The target is the halobacterial output domain-containing protein from Natronomonas.

Target sequence: MFRTEWSSERPPSLAVVEAVATVTDSEPTKLPLLNDAINTDALDTLFVPEADDQLRVSFVYDGLDITVDGEGSVTVSPVE

Starting nanobody, numbered sequentially like the target: QVQLVESGGGLVQAGGSLRLSCAASGRTFDILFLGWFRQAPGKEREIVGAIIWSSDVAYYADSVRGRVTISRDYAQNTVYLQMNSLKPEDTAVYYCAALRPGSGRNPLRPESFDYWGQGTQVTVSS

All structures here are computed, and every change in binding is a prediction rather than a measurement.

## Variant 1: L32D

Binder L32, in CDR1, rests against A42 on a target helix. L32D swaps this hydrophobic side chain for a shorter, negatively charged one.

The mutation is predicted to be very harmful, and the starting design remains the current lead. The model cannot place the variant on the target with confidence. In this setting, aspartate may give up the leucine's packing without finding a polar partner to compensate.

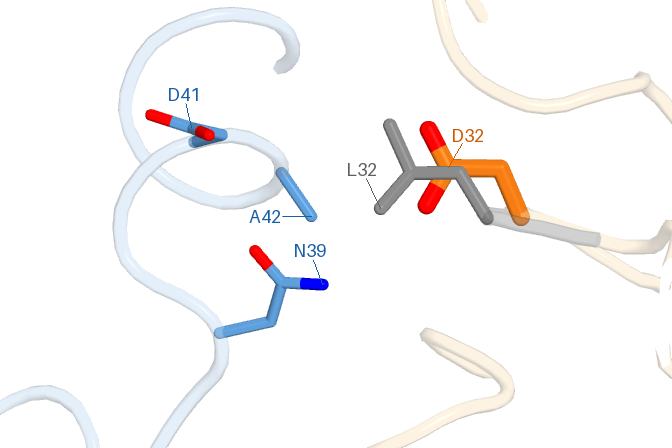
L32D near target N39, D41 and A42, with the old side chain in gray, the new one in orange and target residues in blue. Each close-up shows one of several predicted models, with close polar atoms joined by dashes; the text counts only contacts that most of the models share.

## Variant 2: L108M

In CDR3, binder L108 lies against target L55. L108M keeps the position hydrophobic but makes it longer and unbranched.

Predicted binding is improved, so this becomes the current lead. Methionine touches the same L55, and its flexibility may let it settle more snugly there.

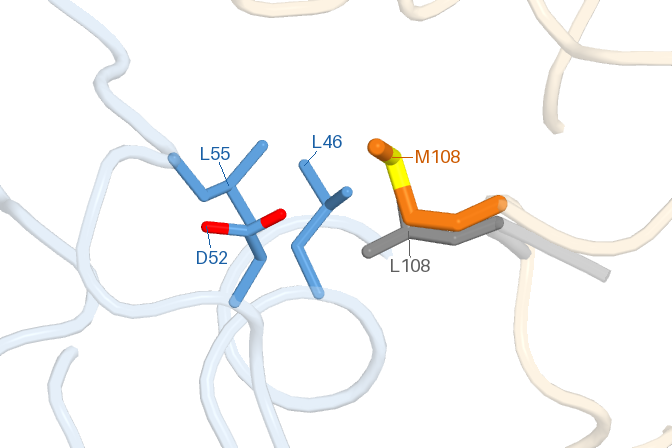
L108M with target L46, D52 and L55.

## Variant 3: L32D

L32D is now made with M108 in place. The binder's leucine still sits against target A42.

The variant is far inferior by the score and is dropped. D32 only grazes target N39 and A42, which suggests that it loses a hydrophobic contact and gets little in return.

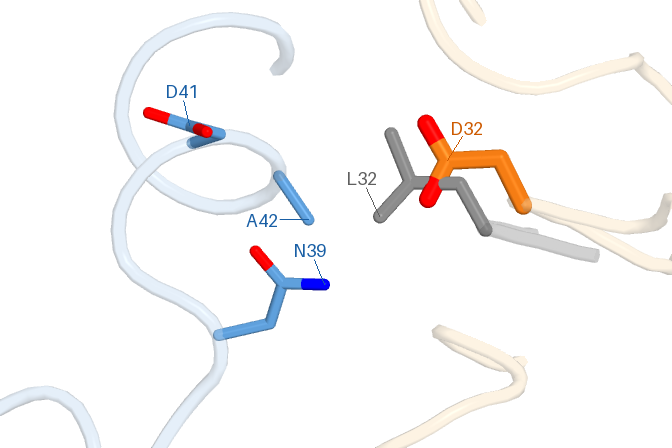
L32D beside target N39, D41 and A42.

## Variant 4: V57L

Binder V57, in CDR2, touches target I38 and the target's own V57. V57L lengthens it by one carbon.

Predicted binding is sharply reduced, and valine stays. Leucine keeps target I38 and reaches target F59, but loses target V57. Both side chains are hydrophobic, so the likely problem is shape: this spot seems to fit the compact valine better.

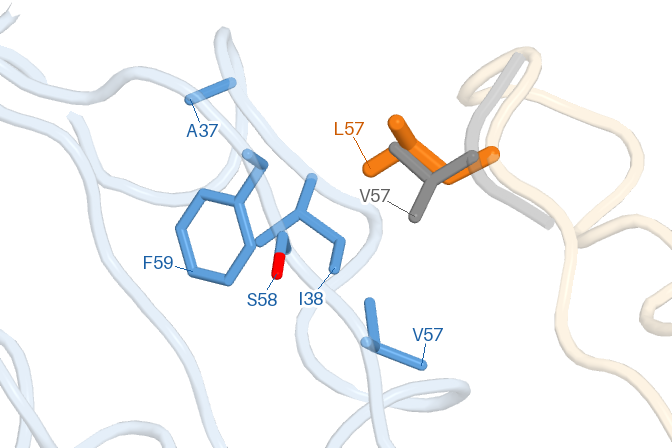
Binder V57L among target A37, I38, V57, S58 and F59.

## Variant 5: G104R

Binder G104, in CDR3, just brushes target T45. G104R adds a long, positively charged side chain.

The mutation is predicted to be harmless but no real help, and it is not kept. Arginine does form a salt bridge with target D41. The cost of shedding water and immobilizing a flexible side chain may cancel that attraction.

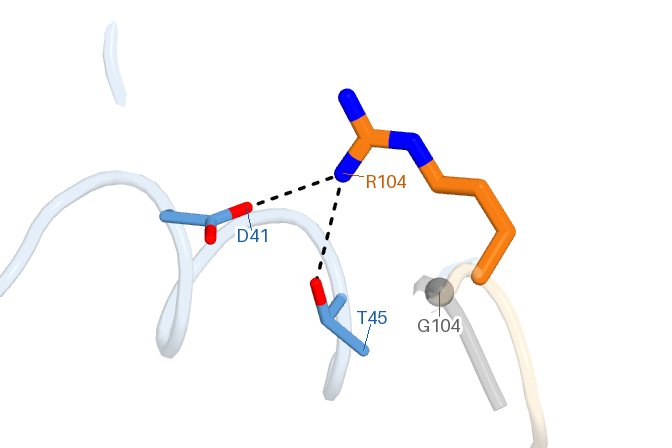
G104R with target D41 and T45.

## Variant 6: L32R

L32R replaces the binder leucine that contacts target A42 with a larger, positive residue.

Predicted binding is greatly reduced, leaving the current lead as it is. No reliable bound arrangement emerges. Although the acidic target D41 is nearby, arginine may be too bulky to sit this close to the helix.

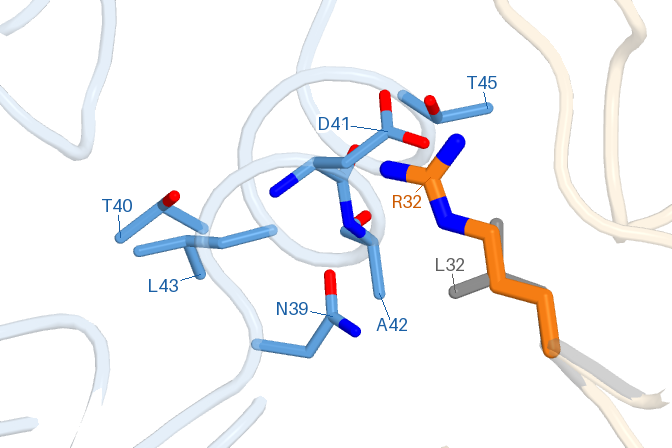
L32R laid onto the earlier design's pose, with target N39, T40, D41, A42, L43 and T45.

## Variant 7: F33L

Binder F33, in CDR1, spans target A42, T45 and L46 along the helix. F33L trades its ring for a smaller hydrophobic group.

This variant is much inferior by the score and is set aside. Leucine retains only target L46. Binder L32 picks up target T45 and binder M108 picks up target D52, but these apparently cannot replace a broad ring that covers three residues at once.

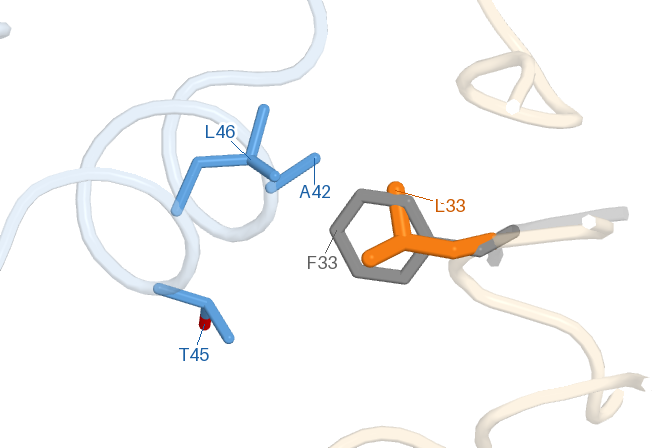
F33L against target A42, T45 and L46.

## Variant 8: S55N

In CDR2, binder S55 leans on target I38 and hydrogen-bonds to the backbone of target N39. S55N substitutes a larger polar side chain.

The mutation is predicted to be harmful, so serine is retained. Asparagine makes only glancing contact with target A37, I38 and N39, and the hydrogen bond is gone. It is probably too long to take up the serine's position.

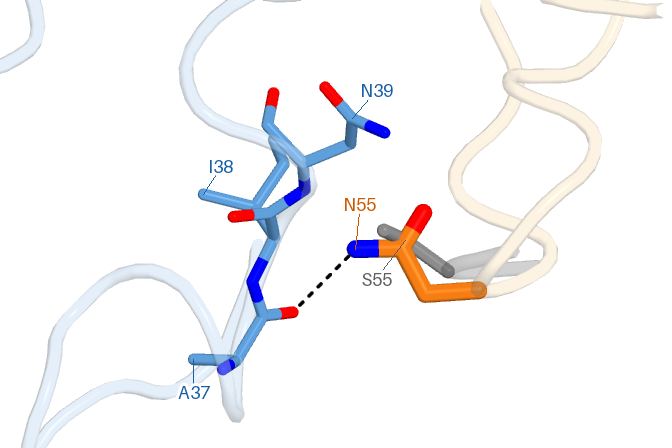
S55N near target A37, I38 and N39.

## Variant 9: M108A

M108A trims the binder methionine that meets target L55 down to a methyl group.

Predicted binding is heavily reduced, and the current lead keeps M108. Alanine still touches L55 but presumably covers much less of it. With methionine ahead of leucine and alanine far behind methionine, the position appears to reward hydrophobic reach.

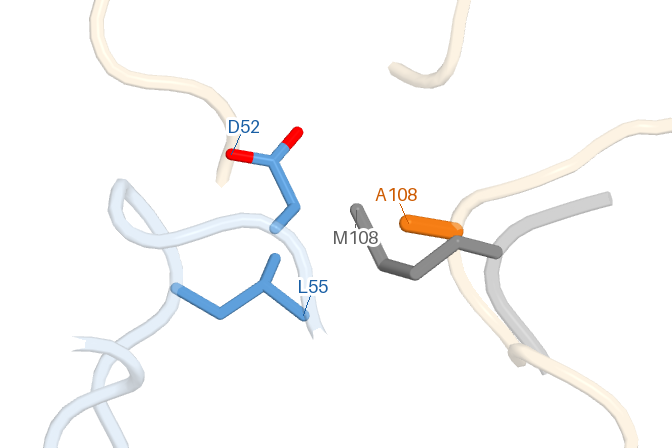
M108A with target D52 and L55.

## Variant 10: I52R

Binder I52, in CDR2, nestles against target I38, A42 and L46. I52R puts a long, charged side chain among them.

The change is predicted to be severely harmful and is discarded. The model finds no convincing way to dock the variant. All three neighbors are nonpolar, so arginine would probably crowd them and bury an unpaired charge.

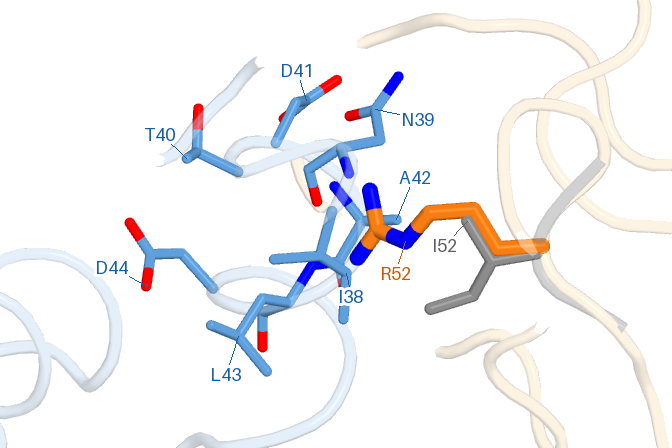
I52R laid onto the earlier design's pose, with target I38, N39, T40, D41, A42, L43 and D44.

## Variant 11: S54T

Binder S54, in CDR2, hydrogen-bonds to target N39. S54T keeps the hydroxyl and adds a methyl group.

Predicted binding is essentially unchanged, and so the current lead stands. Threonine makes the same bond to N39, and its methyl seems neither to help nor to interfere.

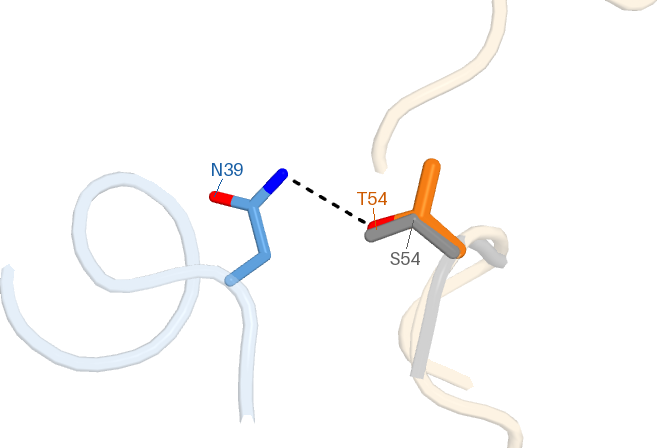
S54T beside target N39.

## Variant 12: S54P

S54P removes the binder hydroxyl that bonds to target N39 and introduces a ring that restricts the backbone.

The variant is superior by the score and becomes the current lead, carrying both L108M and S54P. Yet proline has no lasting contact with the target, and binder S55 loses both its packing on target I38 and its bond to the N39 backbone. The contacts do not explain the gain. One possibility is that proline holds CDR2 in a favorable shape.

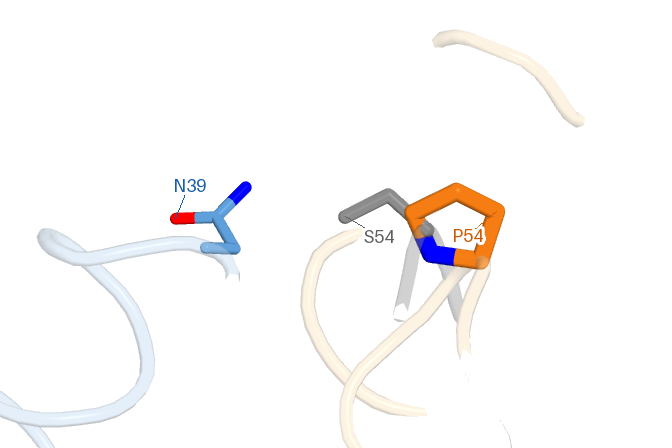
S54P beside target N39.

## Variant 13: Y59V

Binder Y59, in CDR2, lies across target L46 and L55. Y59V replaces the aromatic ring with a short, branched side chain.

Predicted binding is strongly reduced, so tyrosine stays. Valine merely skims target L55, R56 and V57 and no longer reaches L46. Bridging the two leucines probably takes a large side chain.

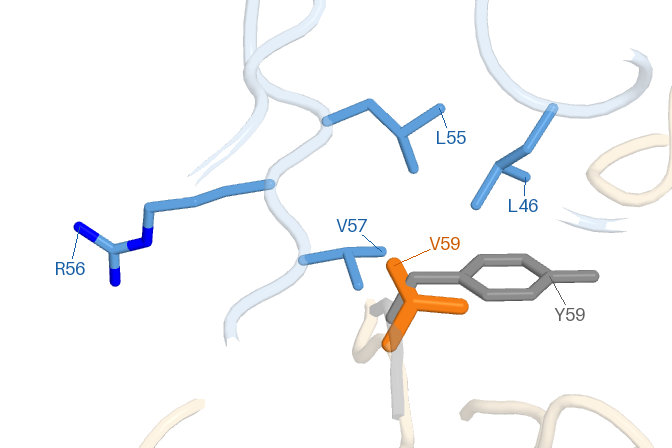
Y59V with target L46, L55, R56 and V57.

## Variant 14: L32D

L32D returns, this time alongside P54 and M108. In the current lead, binder L32 touches target D41 as well as A42.

Here the mutation is predicted to be helpful, and it joins the current lead. D32 hydrogen-bonds to target N39 while staying against A42. The backbone of binder W53 also gains a hydrogen bond to N39, while binder I52 loses contact with A42.

The only sequence difference from variant 3 is S54P. Since proline removed the bonds that binder S54 and S55 made to N39, it may have freed that residue for new partners. A mutation's predicted effect can reverse when a neighboring loop changes.

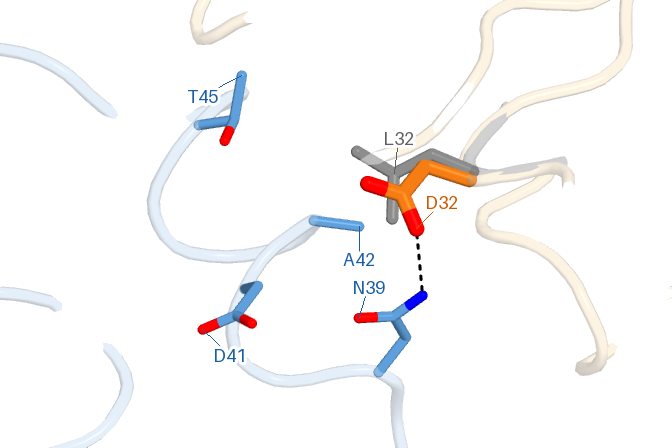
L32D with target N39, D41, A42 and T45.

## Variant 15: A58P

Binder A58, in CDR2, has only faint contact with target R56 and V57. A58P constrains the backbone between binder V57 and Y59.

The result is far inferior by the score and is not adopted. Proline has the same faint contacts, so these offer no explanation. It lacks a backbone NH and may distort the stretch that positions its two neighbors.

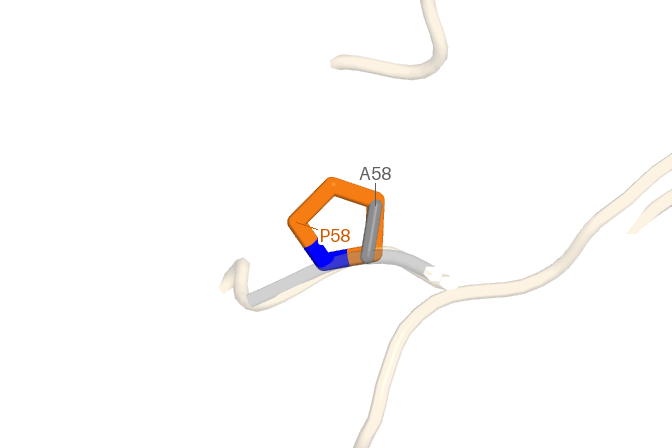
A58P, with no target residue close enough to draw.

## Variant 16: F29S

Binder F29, in CDR1, makes no consistent contact with the target. F29S turns a large aromatic residue into a small polar one.

Predicted binding is about the same, and the mutation is left out. Serine does not engage the target either, consistent with a position outside the interface.

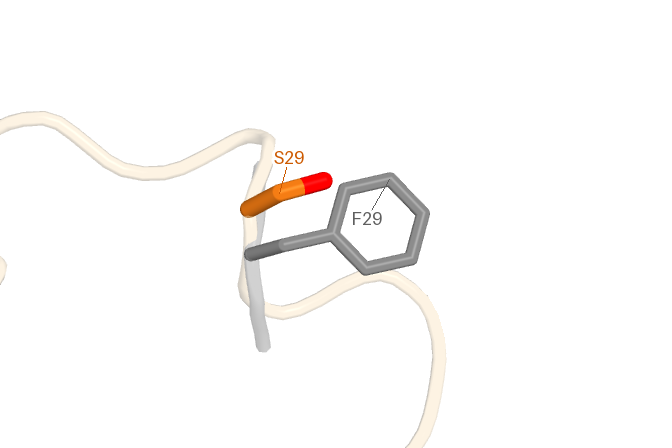
F29S, with no target residue near enough to show.

## Variant 17: S103E

Binder S103, in CDR3, also has no stable contact with the target. S103E adds length and a negative charge.

The mutation is predicted to be harmless, with no gain, so the current lead holds. Glutamate finds no partner on the target and probably stays in solvent.

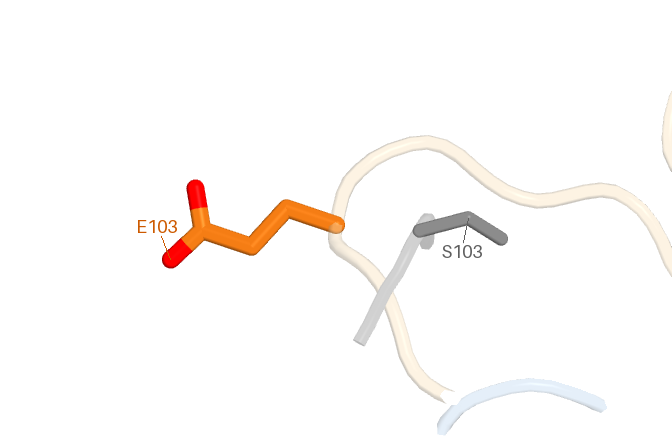
S103E, with no target residue in drawing range.

## The resulting design

The best design overall comes from variant 14 and combines L108M, S54P and L32D. It is far superior to the starting nanobody by the score, and its interface is predicted with confidence.

Final sequence: QVQLVESGGGLVQAGGSLRLSCAASGRTFDIDFLGWFRQAPGKEREIVGAIIWPSDVAYYADSVRGRVTISRDYAQNTVYLQMNSLKPEDTAVYYCAALRPGSGRNPMRPESFDYWGQGTQVTVSS

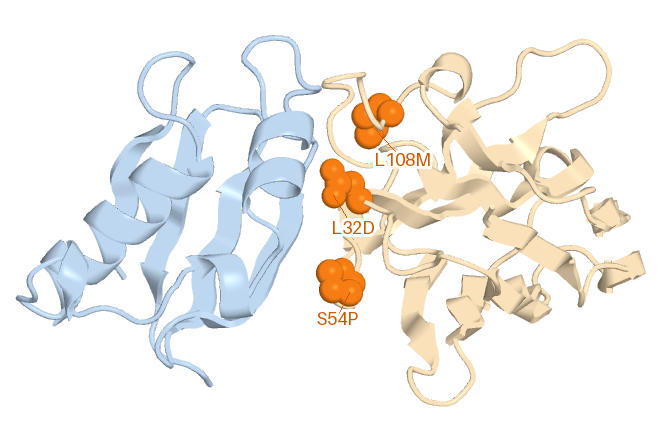
The whole final complex, with the target in pale blue, the binder in pale orange and the side chains that differ from the start as orange spheres.

## What this target wants

The predictions favor a mostly hydrophobic surface with carefully sized side chains. Aromatic rings suit binder F33, over target A42, T45 and L46, and binder Y59, over target L46 and L55. A long, flexible methionine suits binder 108, which ends up touching both leucines. Branched, nonpolar side chains suit binder I52, against target I38 and L43, and binder V57, against target I38, V57 and F59. Binder P107 on target T45 and L46, and framework D62 and R65 on target Q54, complete the surface but were never varied.

At the polar edge, the predictions favor hydrogen bonds to target N39 from binder D32 and the W53 backbone. Aspartate at 32 is favored only with proline at 54, so the two belong together.

On the binder, the predictions argue against shrinking 33, 59 or 108, and against leucine at 57, asparagine at 55, proline at 58 and arginine at 32 or 52. The mutations tried at 29, 103 and 104 bring no predicted benefit, even when one adds a salt bridge.